# Side-chain replacements in a minibinder against a bacterial 8-oxo-dGTP diphosphatase

Target, bacterial 8-oxo-dGTP diphosphatase: MARAYARRVPYAPVLTTLAYVVRDGQVLMCHRIARDTDEQYGKWNGLGGKLEQSEDAAAGIIRELAEEAGIVPTAMTLRGTLNWPGFSGPDGHVFGLVFLVTAFEGEPPQRNVEGELRWVPLEDLMDLDMWEGDRHFLPLLFDDDPRPFHAVIPYAAGRPTGVTVTRL

Starting minibinder, 78 residues: MLLVEAKNDRERLRLFFLLLKLILKKFRDVFSYTYTYVEEDDEDDDDITIPKVRVRARDGDDGSVRDYDYKFKIRRRR

Predicted complex (target, then binder):
């Protein structure tokens, strides 16, 4: 008989990857405007998505970059990790691995299935309409501290309730 | 405590993240740091927010730990 009645449920977040692609002081961002019924309509996102069962994080982000932007990374770094407990409701958790891509082959199209792809100057990133949680890690991704960041950003009722970031 | 003026909510966020950047520069040479932050509204003036940042830093030589607290007042116009 299972121990469910005496046993804590293991932490089981959805695993995701994110990538921010940099060229000449600009970042490739997706402006989600393909469908006005999209929950994220008008938001600006990095590239990425959910890991598939057979993928490590590098394989996952390489696939997502090919699918979403038609590029193949040739230099990238795991820049940090993000834990979003409660992101998708009280039992909906997300864990993400964040990559910085500094060299690639291919040329991104102007549009993909989610919207427009735009090169945005680094100094303009924080002006974009993005998810509130993304604002907490983007400055760390591009700062001059070489250490990866590791963050916990809990959510309740669709909003961040705190931020803890470690660098080592 | 420093009071900083912002023209709108977007500038308030920019100012906060610039201040955070300046705080974190102080910890570039430690072995590791952890920071937490929360943002509170001023209890007497709802146009003022109070970002609070706590940094815990670990020394690389002996592993000693020190805590630092920073807070600011930012006035935003509506």
């Amino acid at each position: 008989m299972a121990r469910a009645y005496a046993r804590r449920v293991p932490y089981a977040p959805v695993l995701t990857t994110l990538a921010y692609v940099v060229r000449d002081g600009q970042v490739l961002m997706c402006h989600r405007i393909a469908r006005d019924t999209d929950e994220q309509y008008g938001k600006w996102n990095g590239l990425g998505g959910k890991l598939e069962q057979s993928e490590d994080a590098a394989a996952g982000i390489i696939r997502e970059l090919a699918e979403e932007a038609g590029i193949v990374p040739t230099a990238m770094t795991l820049r940090g990790t993000l834990n979003w407990p409660g992101f998708s409701g009280p039992d909906g958790h997300v864990f993400g691995l964040v990559f910085l891509v500094t060299a690639f082959e291919g040329e991104p199209p102007q549009r993909n299935v989610e919207g427009e792809l735009r090169w945005v100057p680094l100094e303009d990133l924080m002006d974009l309409d993005m998810w509130e949680g993304d604002r907490h890690f983007l400055p760390l991704l591009f700062d001059d501290d070489p250490r990866p960041f590791h963050a916990v950003i809990p959510y309740a009722a669709g909003r961040p309730t705190g931020v803890t970031v470690t660098r080592l | 405590m420093l009071l900083v003026e912002a023209k709108n909510d977007r500038e308030r966020l920019r100012l906060f993240f610039l201040l955070l950047k300046l705080i974190l520069k102080k910890f570039r040479d430690v072995f590791s740091y952890t920071y937490t932050y929360v943002e509170e509204d001023d209890e007497d003036d709802d146009d003022i927010t109070i970002p609070k940042v706590r940094v815990r830093a670990r020394d690389g030589d002996d592993g000693s730990v020190r805590d630092y607290d920073y807070k600011f007042k930012i006035r935003r116009r509506r």

The site on the target comprises a strand running from Val163 to Arg167, a helical surface that includes Asp127, Glu132, Arg135, His136, Pro139 and Leu140, and loop residues such as Arg147, Arg159, Thr161 and Leu168. The starting binder pairs its second strand with the target strand and rests its first helix on the helical surface. All structures and outcomes described here are computed predictions, and none has been tested experimentally. Each variant is made from, and compared with, the best design so far, called the baseline. Replacements always refer to the binder.

## The pairing strand and its neighbouring helix and loop

Thr34→Leu, in the second strand, is predicted to be very harmful. Threonine donates or accepts a hydrogen bond with the target's Thr166, whereas the leucine variant has no dependable binding pose. A small polar side chain may suit this neighbour better than a larger hydrocarbon.

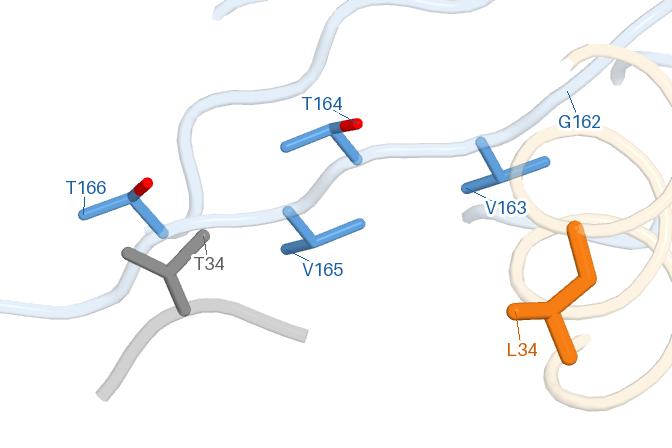
Thr34→Leu, laid onto the earlier pose beside target residues Gly162 to Thr166, with the old side chain in gray, the new one in orange and the target in blue. Dashes in these pictures mark polar contacts in a single prediction; only those that persist from model to model count as bonds in the text.

Combining Arg14→Asn with Thr34→Leu also ranks far worse. In the helix, Arg14 forms a salt bridge with the target's Asp127, which neutral asparagine cannot reproduce. The complex is again uncertain, but since Leu34 alone has that effect, little can be inferred about position 14.

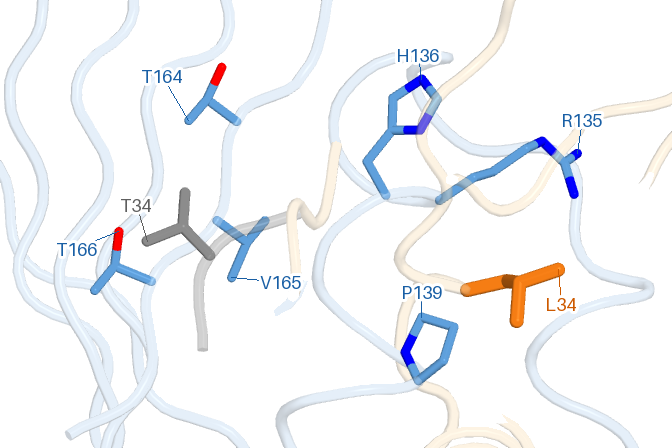
Thr34→Leu in the double variant, laid onto the earlier pose with target residues Arg135, His136, Pro139 and Thr164 to Thr166.

Ser32→Ala gives a poorer predicted binder. The serine lies against the target's Leu168, and with its hydroxyl removed the binder has no reliable placement. Alanine may be too small to maintain that contact.

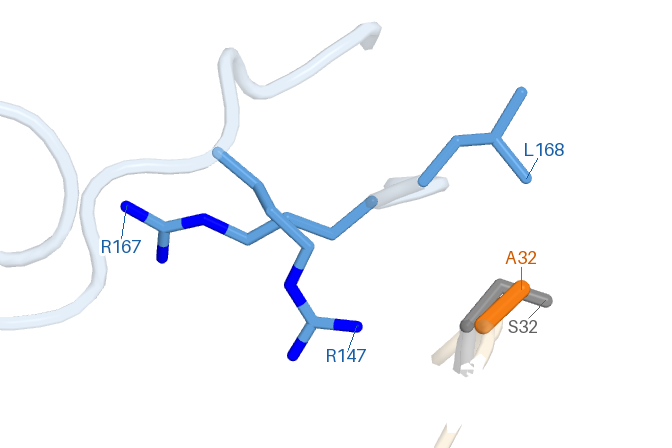
Ser32→Ala near the target's Arg147, Arg167 and Leu168.

With Ser32→Glu and Tyr37→His, the binder is less likely to bind, by the model. Glutamate introduces a charge where serine meets the target's nonpolar Leu168. Histidine shortens a side chain that hydrogen-bonds to the target's His136 and lies against His136 and Val163. Either change could explain why no clear pose emerges.

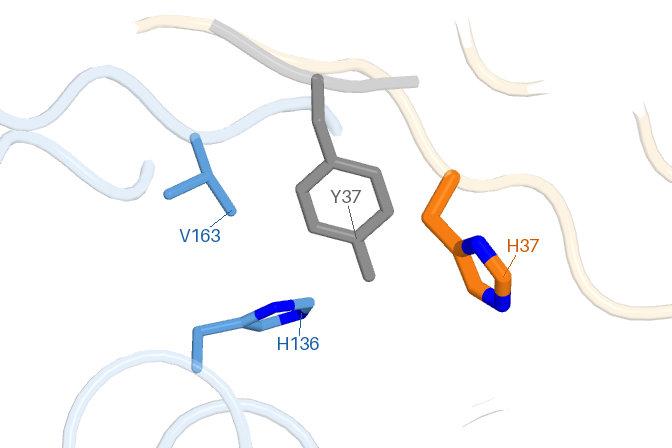
Tyr37→His, laid onto the earlier pose beside the target's His136 and Val163.

The pair Phe17→Asp and Tyr35→Trp ranks worse. From the helix, Phe17 covers the target's Met126, Arg135, His136 and Pro139, a patch where a small charged group would probably fit poorly. Tyr35 pairs with and rests on the target's Val165, where tryptophan would need more room. The variant's pose is unresolved, and the two effects cannot be separated.

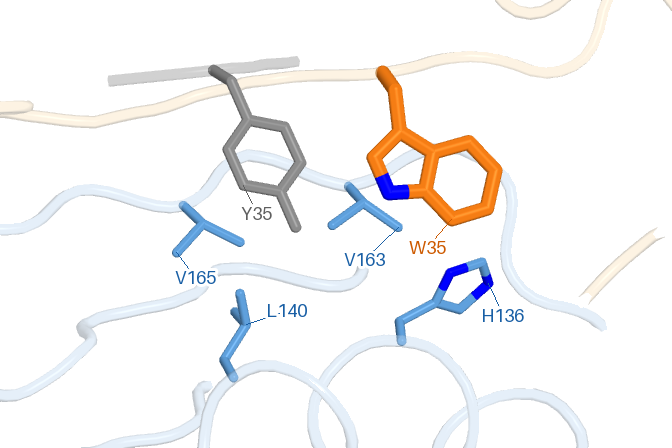
Tyr35→Trp, laid onto the earlier pose among the target's His136, Leu140, Val163 and Val165.

Leu13→Tyr with Ser32→Trp is predicted to be harmless, though no improvement. Tyrosine preserves the helix's contact with the target's Arg135 and also reaches Glu132, forming a hydrogen bond. Tryptophan retains the contact with Leu168, while the binder's Thr36 loses touch with the target's Thr164. In this combination, position 32 accommodates a large ring, so serine itself is not essential.

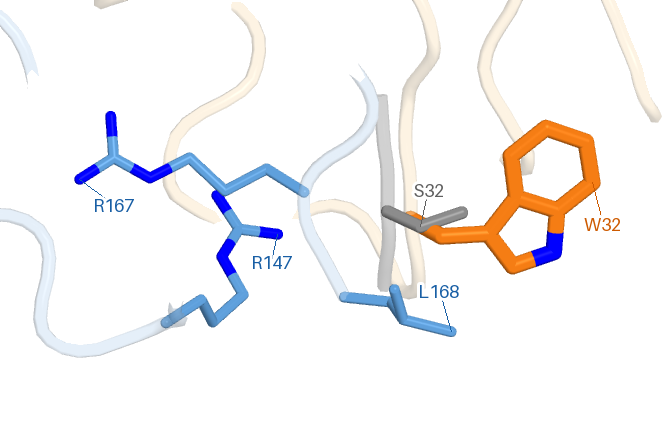
Ser32→Trp near the target's Arg147, Arg167 and Leu168.

Arg28→Tyr together with Tyr33→Lys makes a much poorer predicted binder. Loop residue Arg28 forms a salt bridge and a hydrogen bond with the target's Asp144, and Tyr33 lies against the target's Arg147 and Arg167. No trustworthy pose remains. Losing the salt bridge and placing a positive lysine beside arginines are both plausible causes. The starting design is still the baseline.

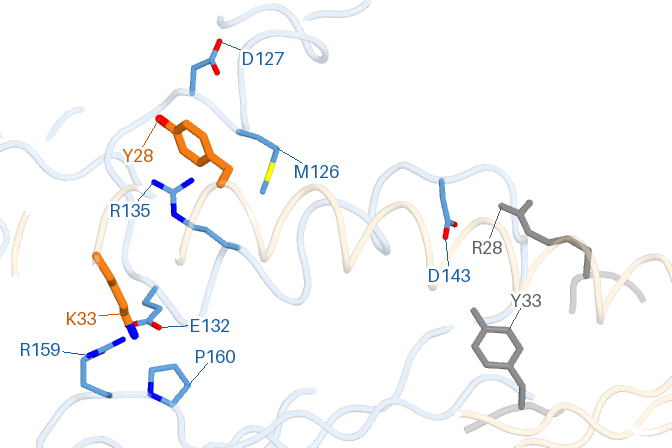
Tyr33→Lys and Arg28→Tyr, laid onto the earlier pose, with target residues including Asp127, Glu132, Arg135, Asp143 and Arg159.

## The ends of the pairing strand

Phe31→Leu with Glu39→Phe ranks better and becomes the baseline. Position 31 keeps its hydrogen bond to the target's Arg147, which uses the binder's backbone and so needs no particular side chain. Neither residue at position 39 makes a persistent target contact. The binder's Thr36 gains a hydrogen bond to the backbone of the target's Val163, hinting at a shift in the strand, but neither replacement can be credited individually.

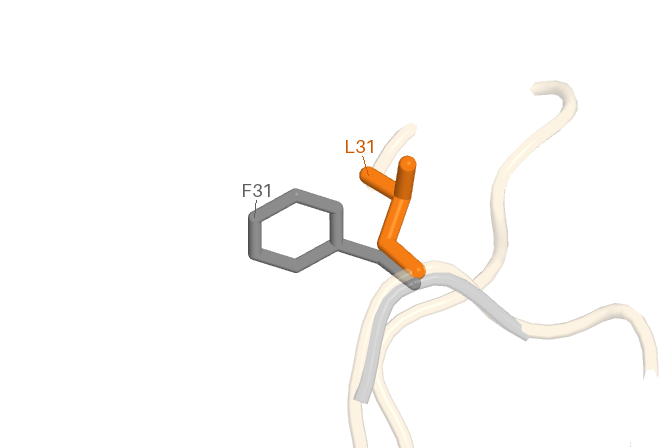
Phe31→Leu, with no target residue near enough to be drawn.

Val38→Thr is predicted to be very helpful and is carried forward. Valine has no lasting contact with the target, and threonine only grazes Thr161 and Gly162. The larger change is at the adjacent Phe39, which now lies against the target's His136 and Pro160 and pairs with the backbone of Thr161. Threonine keeps the branched shape that favors strands while adding polarity, which may let this end of the strand settle against the target loop and extend the pairing.

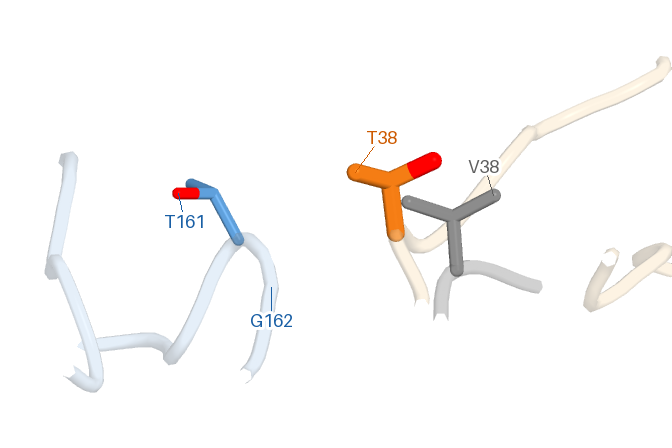
Val38→Thr beside the target's Thr161 and Gly162.

## The helix and the first and third strands

Arg10→Met leaves the ranking about the same, and the baseline is retained. In this baseline, Arg10 in the helix rests against the target's Arg135, bringing like charges together. Methionine keeps the contact without the charge. The long side chain therefore seems to matter more than its charge, and any repulsion appears to cost little.

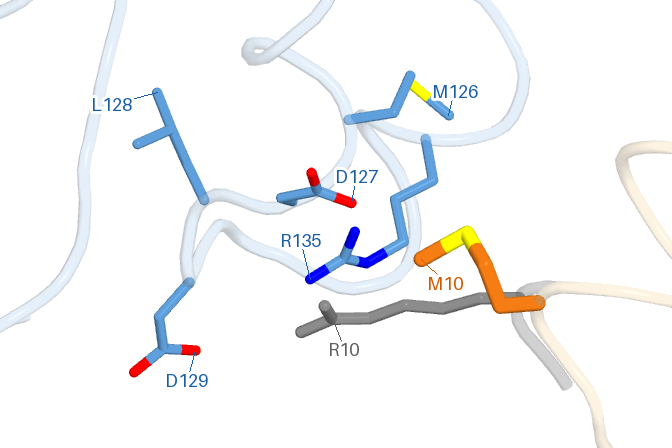
Arg10→Met near the target's Met126 to Asp129 and Arg135.

Val4→Ile with Pro51→Ala, in the first and third strands respectively, ranks far worse. Neither position holds a steady contact with the target before or after. Elsewhere, the binder's Arg28 gains contact with Asp144, but Tyr33 loses a hydrogen bond to Arg167, and Thr36 loses its contacts with Val163 and Thr164. An indirect effect through the binder's fold is possible.

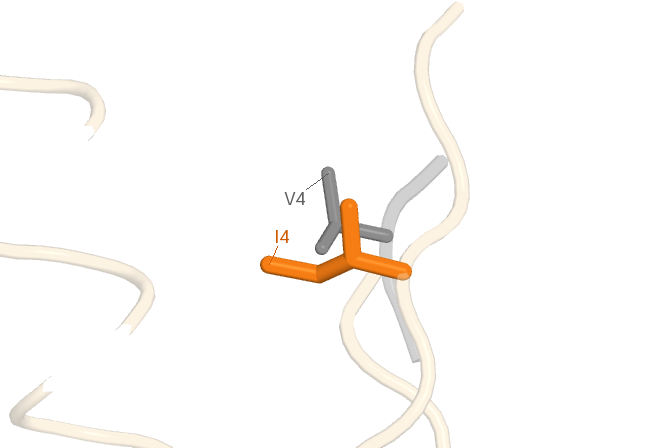
Val4→Ile, with the old binder laid onto the new pose and no target residue within drawing range.

When Pro51→Ala is instead paired with the loop replacement Gly63→Asp, the design is much less likely to bind, by the model. These positions also lack stable target contacts. The binder's Arg10 reaches Asp127, but Phe39 leaves His136 and Pro160, and Thr36 loses its hydrogen bond to Val163. Glycine allows backbone angles that are less accessible to aspartate, so strain in the loop is one possibility, although the contacts do not establish a cause.

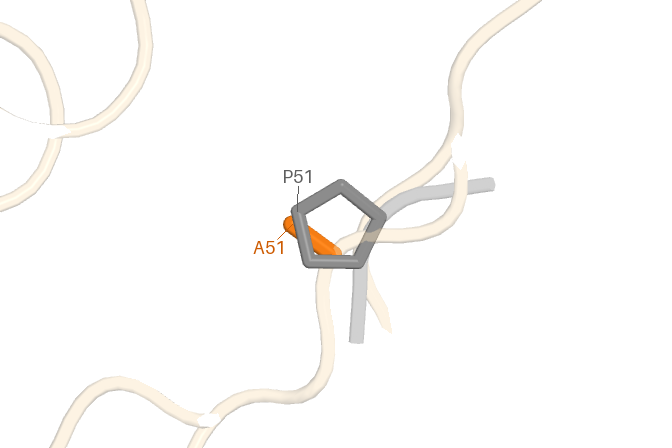
Pro51→Ala, with the old binder laid onto the new pose and no target residue close by.

Thr49→Val with Pro51→Ala yields a far better predicted binder, which becomes the baseline. Both positions lie in the third strand and have no sustained contact with the target. The binder's Asp9 gains a salt bridge with Arg159, despite also approaching the like charge of Glu132, and Thr34 comes to rest on Thr166. Meanwhile, Thr36 loses hydrogen bonds to Val163 and Thr164, and Tyr37 loses its bond to His136.

These exchanges do not clearly explain the gain. Valine favors strands, and alanine restores the backbone NH that proline lacks, so together they may regularize the binder's sheet. Because Ala51 also occurs in two much poorer variants, it evidently does not suffice by itself, and Val49 is not tested alone.

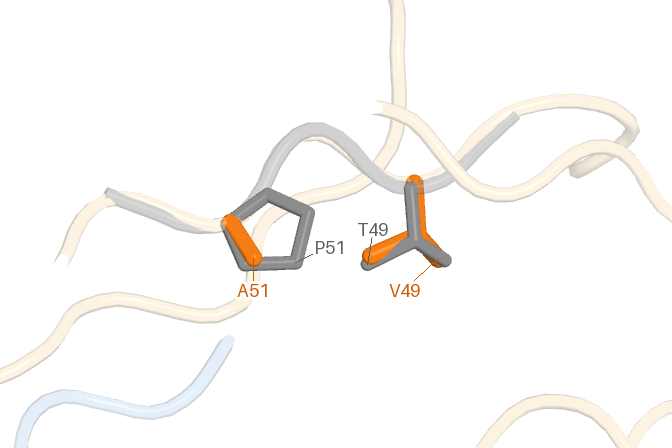
Thr49→Val and Pro51→Ala, with no target residue close enough to appear.

## The contacts from Val165 to Arg147

Val30→Trp is predicted to be strongly harmful. Valine, in the loop before the pairing strand, lies against the target's Arg147 and hydrogen-bonds to it through the binder's backbone, whereas tryptophan hardly reaches it. The binder's Asp9 also loses its salt bridge with Arg159, and Phe17 leaves Leu140. New hydrogen bonds from Tyr33, Thr34 and Thr36 to the target's Asp145, Thr166 and Thr164, respectively, do not compensate. The bulky ring probably displaces the loop and shifts the binder.

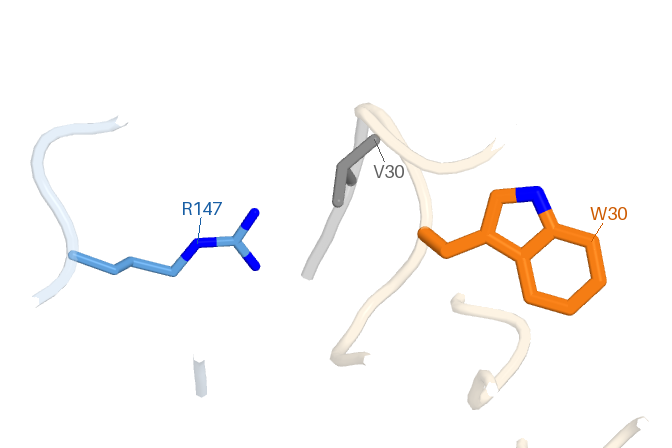
Val30→Trp beside the target's Arg147.

Tyr33→Phe with Tyr35→Phe ranks far worse, leaving the baseline unchanged. Both rings keep their packing and backbone pairing with the target's Arg167 and Val165, respectively, and Phe35 adds contact with Leu140. However, position 33 loses its side-chain hydrogen bond to Arg167, and the binder's Thr34 and Thr36 no longer rest on Thr166 and Thr164. At least one hydroxyl appears important, with that of Tyr33 a plausible but unisolated candidate.

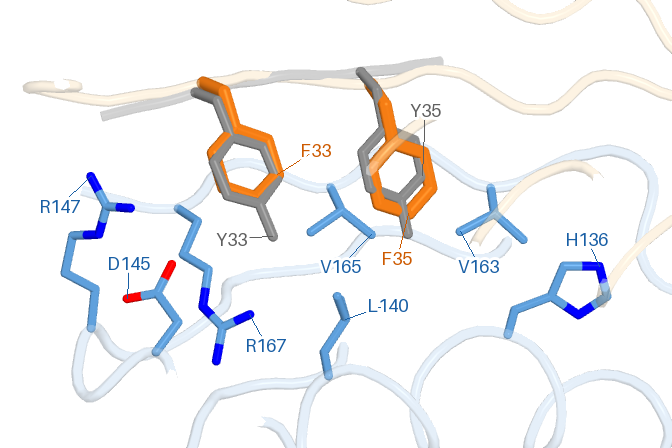
Tyr33→Phe and Tyr35→Phe among the target's His136, Leu140, Asp145, Arg147, Val163, Val165 and Arg167.

## What the target wants from a binder

The best design carries Phe31→Leu, Val38→Thr, Glu39→Phe, Thr49→Val and Pro51→Ala. It ranks far better than the starting design, and its interface is predicted with confidence.

Final sequence: MLLVEAKNDRERLRLFFLLLKLILKKFRDVLSYTYTYTFEDDEDDDDIVIAKVRVRARDGDDGSVRDYDYKFKIRRRR

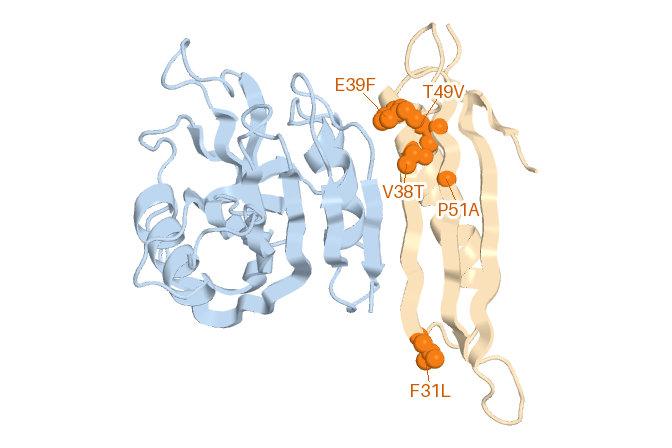
The final complex, with the target in pale blue, the binder in pale orange and the side chains that differ from the start as orange spheres.

The predictions favor a binder strand that pairs with the target's Val163, Val165 and Arg167 through aromatic residues, here Tyr37, Tyr35 and Tyr33. Between them, the small polar Thr34 and Thr36 face the target's threonines. At one end, a compact Val30 holds Arg147, and serine or possibly a large ring at position 32 meets Leu168. At the other, Thr38 appears to help Phe39 reach the loop around Thr161.

On the binder's helix, the favored arrangement places hydrophobic Leu13 against the target's Arg135 and His136, aromatic Phe17 against His136, Pro139 and Leu140, and acidic Asp9 near Arg159. Position 10 accepts either arginine or methionine. Away from the interface, Val49 with Ala51 is favored as a pair.

The predictions disfavor tryptophan at position 30, alanine at 32, leucine at 34 and removal of the hydroxyls at both 33 and 35. New charges at positions 17, 32 and 33 also warrant caution, although each is tested only alongside another replacement.